# Design review: an antibody Fv against a bacterial FeoA family protein

Target, a bacterial FeoA family protein: MVPLAMCKEGEKVVVKGITGGRGIRTRLEGLGIVPGTVMEVLKSGPGPVVVKINGSRVALGFGEAMKIYVEEGA

Starting Fv: VH: EVQLVESGGGLVKPGGSLRLSCAASGFTFSNSTMHWVRQTPEKRLEWVATIRSKSGSSYFPDSVKGRFTISRDNAKNSLYLQMNSLRAEDTAVYYCARAKTVKTPGGLDVMDVWGQGTTVTVSS VL: DIVMTQTPLSLSVTPGQPASISCKSSQRVDEIWDYTMLNWYLQKPGQSPQLLIYYVSNRASGVPDRFSGSGSGTDFTLKISRVEAEDVGVYYCMQFHGMSYTFGGGTKVEIK

Predicted starting complex, target first:
């Protein structure tokens, strides 16, 4: 299990969990980021991390991407 | 039964190199993240390396970054640690360990099985 | 850097009596979803470490119910309700943060 911010471009990952308070969890859930969500890393840090979720591109700050824990997708 | 067996330890001079091996059996090695953890003569446990099962992405603490390389051969159920530019502070018993997904929502991982260890001594 | 401090460094326990081991983290231990990333390991004499408790309070397979874990934030406790001879060894706490694992210095438990 690894922070999303530490993943390489092109990796397909599955969200395992989110660390942090209710505010960040609610915001990320609003973007469709919940345990079980499949994402493709389009751009990795340093700086903003860009992922693809269900055909949509989502940009995340490095700090936010460090709070999303993922594993290699099936 | 799940089994991890380390080998390749020995005596080496500072600045030298050593390659450790870990033979795995009793589980699907290709699906498991693997770790190396060492135990110093003072009995402190220190994480040394992690390698992911599919991508082969690797992670290290600053103390060994740039000197150690972790690799795996999923066809041979084998994990490796290449140690270069060895220092006296690298003297330890080296364990390999597997990650297991435990019964939690989201399927989080723990280091559940450790091998018996192999001893590395770095001394003049 | 994260520092994990265990107290006591050693303890000597009469068989059948309780034991308590403290683990304190220099910073709040991460919660991923609703799980706190704090585990306990036991290293029996001459053996490698074995998983005892994961995520604060969950017993690993085959671990007797006389072992229990608790705590939150920076302060965690492992308790043995009645120490037995097979419980001797060194107990370590560990936290996961970022992609790093940090162990406590260990607590030696022995029978008096």
């Amino acid at each position: 299990m690894v922070p999303l911010a530490m993943c390489k471009e092109g990796e397909k990952v599955v969200v395992k969990g989110i660390t942090g308070g209710r505010g960040i969890r609610t915001r990320l859930e609003g973007l469709g980021i919940v345990p079980g969500t499949v994402m493709e890393v389009l751009k990795s840090g340093p700086g903003p991390v860009v992922v693809k979720i269900n055909g949509s591109r989502v940009a995340l700050g490095f700090g936010e991407a460090m709070k999303i824990y993922v594993e290699e997708g099936a | 039964e799940v089994q991890l067996v380390e080998s390749g330890g020995g005596l080496v001079k500072p600045g030298g190199s050593l390659r450790l091996s870990c033979a795995a059996s009793g589980f699907t090695f290709s699906n498991s993240t693997m770790h190396w953890v060492r135990q110093t003569p003072e009995k402190r446990l220190e994480w040394v390396a992690t390698i992911r099962s599919k991508s082969g992405s690797s992670y290290f603490p600053d103390s060994v970054k740039g000197r150690f390389t972790i690799s795996r051969d999923n066809a041979k159920n084998s994990l490796y640690l290449q140690m270069n530019s060895l220092r006296a502070e690298d003297t330890a018993v080296y364990y390999c360990a597997r990650a297991k997904t435990v019964k939690t929502p989201g399927g989080l991982d723990v280091m559940d099985v450790w091998g018996q260890g192999t001893t590395v001594t770095v001394s003049s | 850097d994260i520092v994990m401090t265990q107290t006591p460094l050693s303890l000597s326990v009469t068989p059948g009596q309780p034991a308590s081991i403290s683990c304190k983290s220099s910073q709040r231990v991460d919660e991923i979803w609703d799980y706190t990333m704090l585990n306990w390991y036991l290293q029996k004499p001459g053996q490698s470490p074995q998983l005892l408790i994961y995520y604060v309070s969950n017993r690993a397979s085959g671990v007797p119910d006389r072992f229990s874990g608790s705590g939150s934030g920076t302060d965690f406790t492992l308790k043995i309700s009645r120490v037995e001879a097979e419980d001797v060894g060194v107990y370590y706490c560990m936290q996961f943060h970022g992609m790093s694992y940090t162990f406590g210095g260990g607590t030696k438990v022995e029978i008096k």

Binder residues carry the prefix H: (heavy chain) or L: (light chain), and target residues have none. Numbering runs sequentially along each chain, not by an antibody scheme. All structures and binding effects here come from computer modelling, not from measurement.

## The site

In the starting complex, CDR-H2 faces an acidic patch of Glu11, Glu71 and Glu72. CDR-H3 reaches Met1 and Lys16, while CDR-L1 lies along Gly17 to Thr19 and extends to Pro35 and the helix bearing Arg25. CDR-L3 covers Met1, Val2, Met6 and Tyr69.

Each design is built on, and compared with, the best one so far, called the baseline.

## The helix and the neighbouring strands

The first design combines H:P105R with L:D30L. H:Pro105 has no stable target contact, and L:Asp30 only grazes Thr19 and Tyr69. Predicted affinity rises sharply, and both substitutions enter the baseline. H:Arg105 forms a salt bridge with Glu29 on the helix, L:Leu30 rests against Thr19 and Tyr69, and L:Trp33 gains contacts with Lys16 and Gly17. Charge pairing and nonpolar packing may both help, but their shares cannot be separated here.

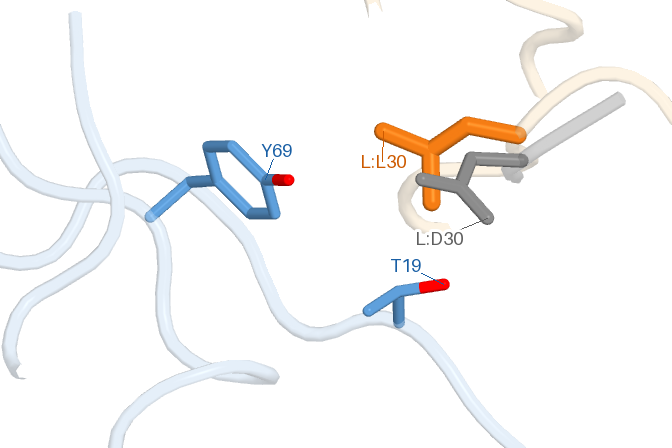
L:D30L beside Thr19 and Tyr69, with the old side chain in gray, the new one in orange and target residues in blue. The close-ups each come from a single predicted structure, whose polar contacts are dashed; the description keeps to bonds found in a majority of the models.

H:D109Y replaces an aspartate that hydrogen-bonds to the Met1 backbone and sits near the like charge of Glu71. The substitution is expected to enhance affinity and is carried forward. Tyrosine packs against both residues and hydrogen-bonds to Glu71, while the backbones of H:Gly106 and H:Gly107 gain bonds to Lys16. The likely benefit is that a repulsion gives way to a complementary contact.

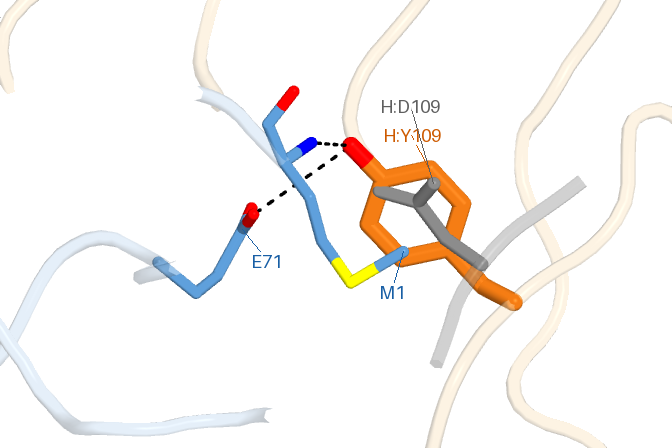
H:D109Y with Met1 and Glu71.

L:D34G removes the CDR-L1 side chain that forms a salt bridge with Arg25. Predicted affinity falls steeply, so the aspartate stays. Glycine makes no lasting contact, and H:Arg105 also loses Glu29 and Pro35. Both salt bridges to the helix are gone, perhaps because a more flexible CDR-L1 also unsettles CDR-H3.

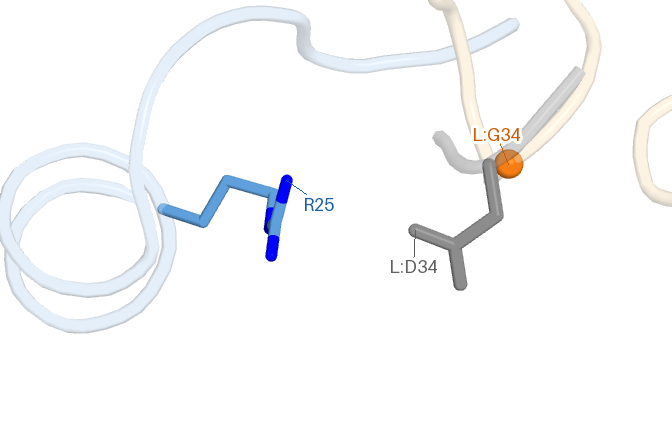
L:D34G with Arg25.

L:L30I moves the branch point of the side chain lying against Thr19 and Tyr69. Predicted affinity is essentially unchanged, and the baseline keeps leucine. Isoleucine holds on to Tyr69 but not Thr19, which suggests that packing against Thr19 matters little here.

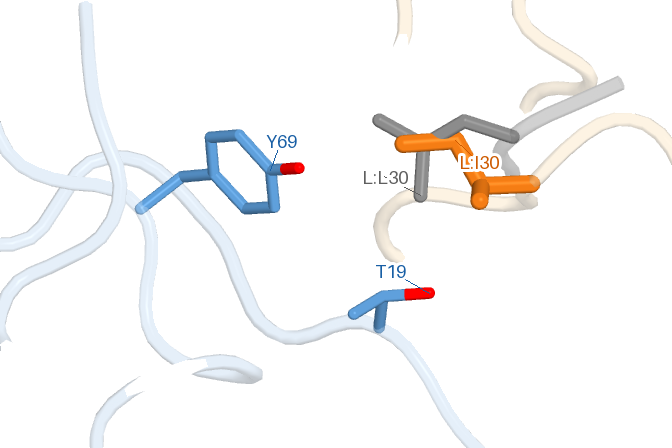
L:L30I beside Thr19 and Tyr69.

## The acidic patch and the heavy-chain loops

H:S55T is paired with the reversion H:R105P. H:Ser55 hydrogen-bonds to Glu72, and H:Arg105 engages Glu29 and Pro35. The pair is expected to reduce affinity greatly and is not kept. Threonine preserves the bonds to Glu72, whereas proline touches Pro35 but cannot pair with Glu29. L:Trp33 also loses its contacts with Lys16 and Gly17. The missing arginine is the likelier cause, although this design does not isolate it.

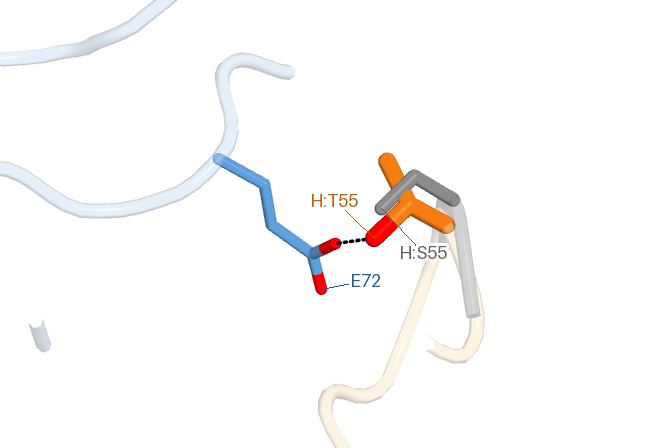
H:S55T next to Glu72.

H:Y109W puts a larger ring where tyrosine packs against Met1 and Glu71 and hydrogen-bonds to the latter. Predicted affinity falls, leaving tyrosine in place. Tryptophan retains only Met1, and the bond from H:Gly107 to Lys16 disappears. Aromatic bulk alone seems insufficient, probably because the tyrosine hydroxyl is well placed to reach the carboxylate.

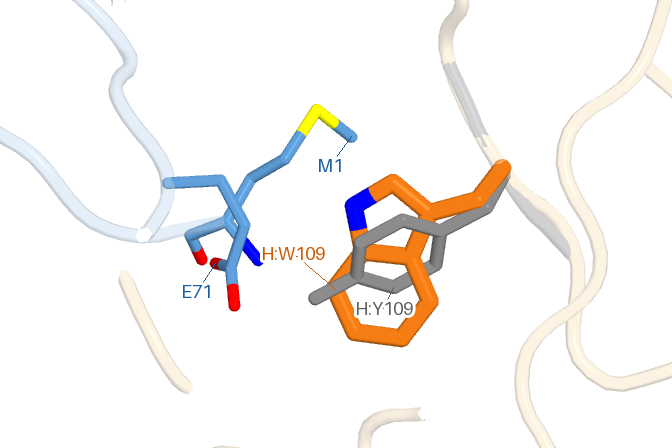
H:Y109W beside Met1 and Glu71.

The next design joins H:S55H, at the serine bonded to Glu72, with L:M99V, at the methionine covering Val2 and Met6. Expected affinity stays about level, and neither is adopted. Histidine merely brushes Glu72, while valine keeps both nonpolar contacts. Both positions appear tolerant, though opposing effects could be cancelling.

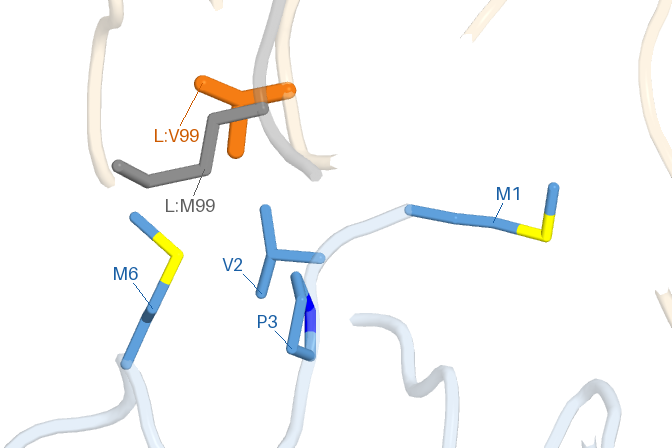
L:M99V among Met1, Val2, Pro3 and Met6.

## The surface around Lys16 and Pro35

H:G106D adds an acidic side chain to a CDR-H3 glycine whose backbone bonds to Lys16. A large fall in affinity is predicted, and glycine is retained. Despite its opposite charge, aspartate makes only glancing contact with Lys16, as it does with Pro35. H:Arg105 loses Glu29 and Pro35, and H:Arg52 loses its salt bridge with Glu71. The loop may be unable to take a side chain here without shifting.

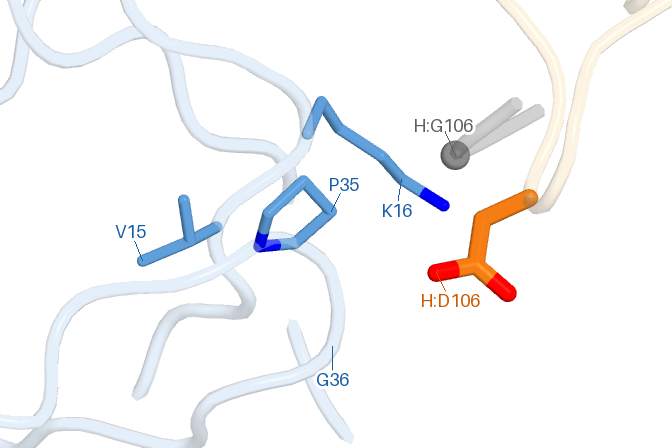
H:G106D near Lys16 and Pro35, with the old binder superimposed on the new pose.

L:W33L alters a residue with a wide reach. The tryptophan lies against Lys16, Gly17, Ile18 and Pro35, and makes hydrogen bonds involving backbone atoms with Lys16, Ile18 and Arg25. This substitution is expected to reduce affinity, so the baseline stands. Leucine still touches Lys16, Gly17 and Pro35 but makes none of those bonds, and H:Arg105 again parts from Glu29. The broad indole probably helps seat both loops.

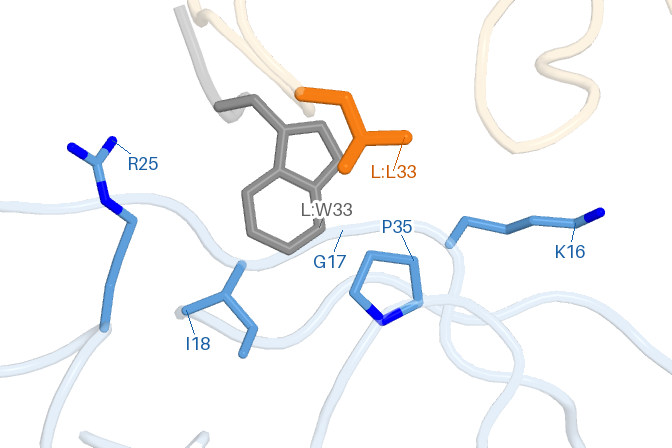
L:W33L with Lys16, Gly17, Ile18, Arg25 and Pro35.

H:G106A adds just a methyl group to the glycine bonded to Lys16. Predicted affinity falls sharply, and the design is set aside. Alanine keeps the backbone bond, yet H:Arg105 loses Glu29 and Pro35, and L:Trp33 loses its bond to Lys16. Since alanine and aspartate both dislodge the arginine, this position probably needs glycine's small size or its unusual range of backbone angles.

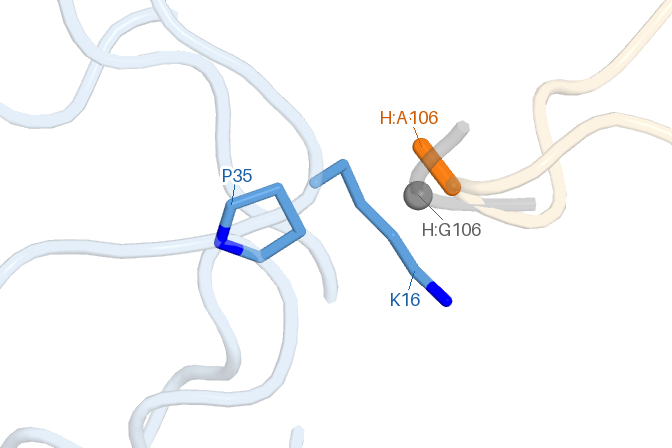
H:G106A near Lys16 and Pro35.

## The CDR3 loops around Met1 and Tyr69

L:F96L exchanges the CDR-L3 ring that covers Met1 and Tyr69 for a smaller aliphatic group. Predicted affinity falls, and phenylalanine remains. Leucine scarcely reaches either residue, so the position seems to need the length and flat face of the ring as well as its hydrophobicity.

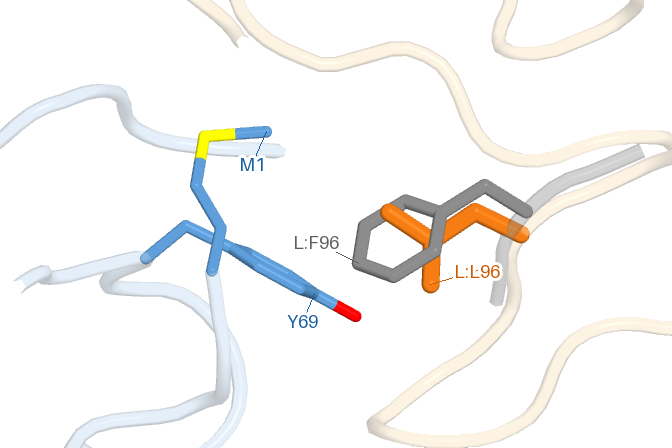
L:F96L with Met1 and Tyr69.

H:Y109K and L:G98P come together, replacing the tyrosine against Met1 and Glu71 and a glycine whose backbone bonds to Tyr69. The combination is expected to reduce affinity severely and is dropped. The complex cannot be modelled reliably, so contacts offer no explanation. Proline restricts the backbone and lacks an amide hydrogen, while lysine gives up the ring, and either could be responsible.

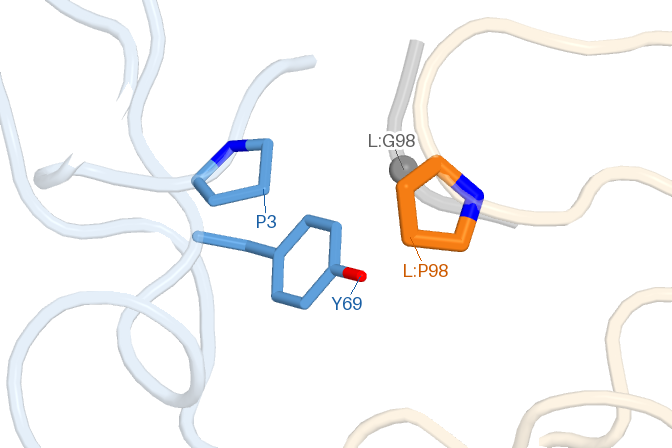
L:G98P near Pro3 and Tyr69.

H:R105L and H:L108V both lie in CDR-H3, where the arginine meets Glu29 and Pro35 and the leucine touches Met1 and Lys16. Predicted affinity falls by a wide margin, and neither is kept. H:Leu105 finds no steady partner, H:Val108 reaches only Met1, and H:Gly106, H:Gly107 and L:Trp33 lose their bonds to Lys16. This fits an important role for the arginine, though the shorter valine may contribute.

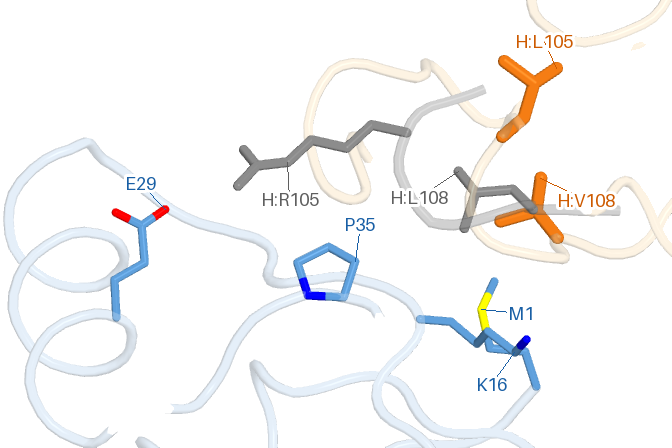
H:R105L and H:L108V with Met1, Lys16, Glu29 and Pro35.

## The CDR-H2 and CDR-L1 flanks

H:S53K changes a serine that bonds to Glu72 through both backbone and side chain. Predicted affinity rises, and lysine joins the baseline. It keeps the backbone bond and trades the side-chain bond for packing against Glu71. A positive charge plausibly suits this acidic patch, although the lysine forms no salt bridge in the model.

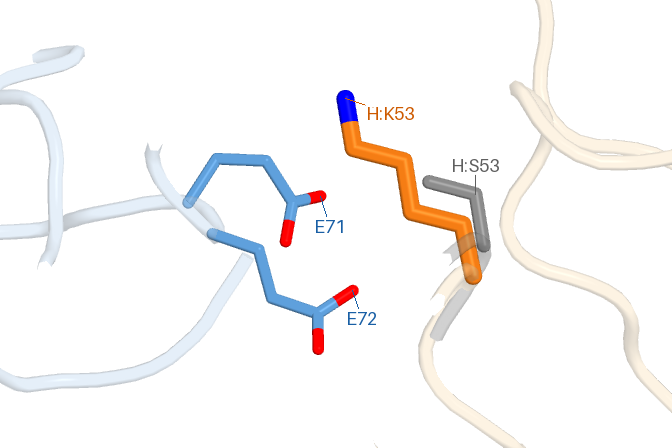
H:S53K beside Glu71 and Glu72.

L:D34I puts a branched nonpolar residue in place of the aspartate paired with Arg25. It is expected to reduce affinity and is not adopted. Isoleucine has no persistent contact with the target. Glycine and isoleucine differ widely in size and flexibility, so the missing salt bridge is the simplest explanation for both losses.

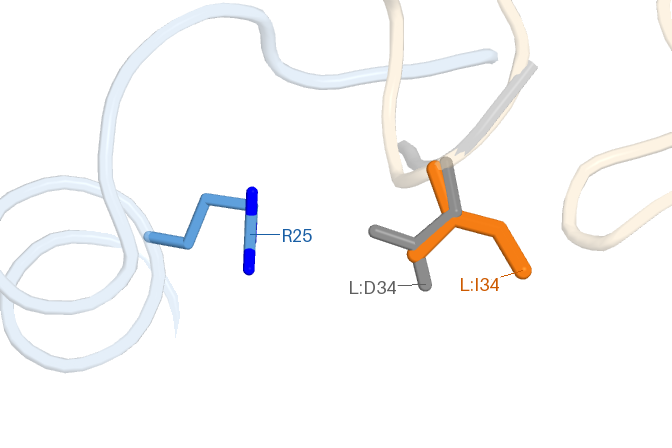
L:D34I with Arg25.

H:K53R is combined with L:I32N. The lysine contacts Glu71 and Glu72, and the isoleucine lies against Gly17 and Tyr69. Predicted affinity falls steeply, leaving the baseline as it is. No dependable pose emerges from which to read contacts. Arginine preserves the charge, so a polar asparagine at a packing position is the more natural suspect, but the two effects are not separated.

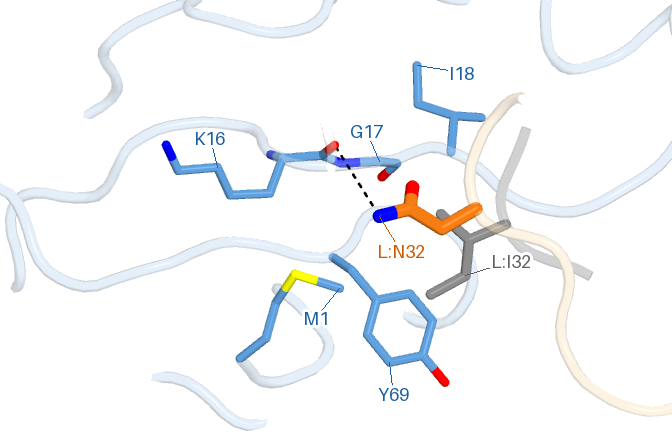
L:I32N among Met1, Lys16, Gly17, Ile18 and Tyr69.

L:W33K places a flexible, positive side chain where tryptophan spans Lys16 to Ile18, Arg25 and Pro35. A large reduction in affinity is expected, and tryptophan stays. Like leucine, lysine touches Lys16, Gly17 and Pro35 without the hydrogen bonds, and CDR-H3 loses some contacts with Lys16 and Met1. Positive charge near Lys16 and Arg25 may add to the cost of losing the ring.

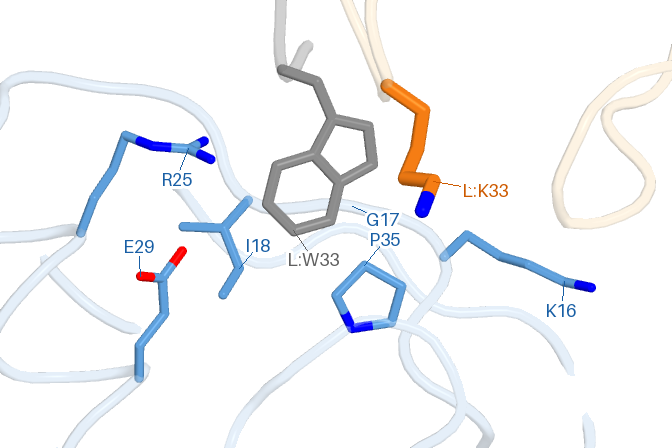
L:W33K with Lys16, Gly17, Ile18, Arg25, Glu29 and Pro35.

## The whole interface

The best design carries H:S53K, H:P105R, H:D109Y and L:D30L. Its predicted affinity is far above that of the starting Fv, and its interface is modelled with confidence.

Final Fv: VH: EVQLVESGGGLVKPGGSLRLSCAASGFTFSNSTMHWVRQTPEKRLEWVATIRKKSGSSYFPDSVKGRFTISRDNAKNSLYLQMNSLRAEDTAVYYCARAKTVKTRGGLYVMDVWGQGTTVTVSS VL: DIVMTQTPLSLSVTPGQPASISCKSSQRVLEIWDYTMLNWYLQKPGQSPQLLIYYVSNRASGVPDRFSGSGSGTDFTLKISRVEAEDVGVYYCMQFHGMSYTFGGGTKVEIK

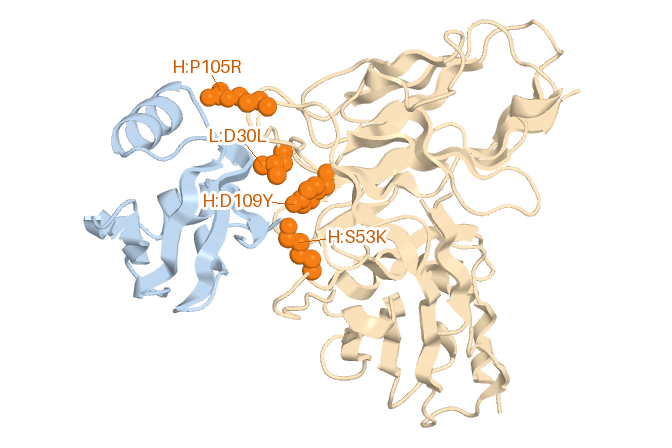
The final complex, with the target in pale blue, the binder in pale orange and the side chains that differ from the start as orange spheres.

The predictions favor a binder that answers both charges on the helix, with H:Arg105 facing Glu29 and L:Asp34 facing Arg25, although the arginine is only ever varied alongside another residue. At the acidic patch they favor lysine at H:53, beside the existing H:Arg52, and tyrosine at H:109, which both packs and hydrogen-bonds.

Between these charged areas, they favor tryptophan at L:33 along Lys16 to Ile18, phenylalanine at L:96 over Met1 and Tyr69, and glycine at H:106. Aliphatic residues at L:30 and L:32 also appear to suit Tyr69, on less direct evidence. L:30 accepts leucine or isoleucine, and H:55 and L:99 seem to leave some room for variation.

The changes to avoid, by these predictions, are adding a side chain at H:106, replacing the interface rings with smaller groups, breaking either salt bridge to the helix, and placing like charges together, such as an acid beside Glu71 or a lysine at L:33.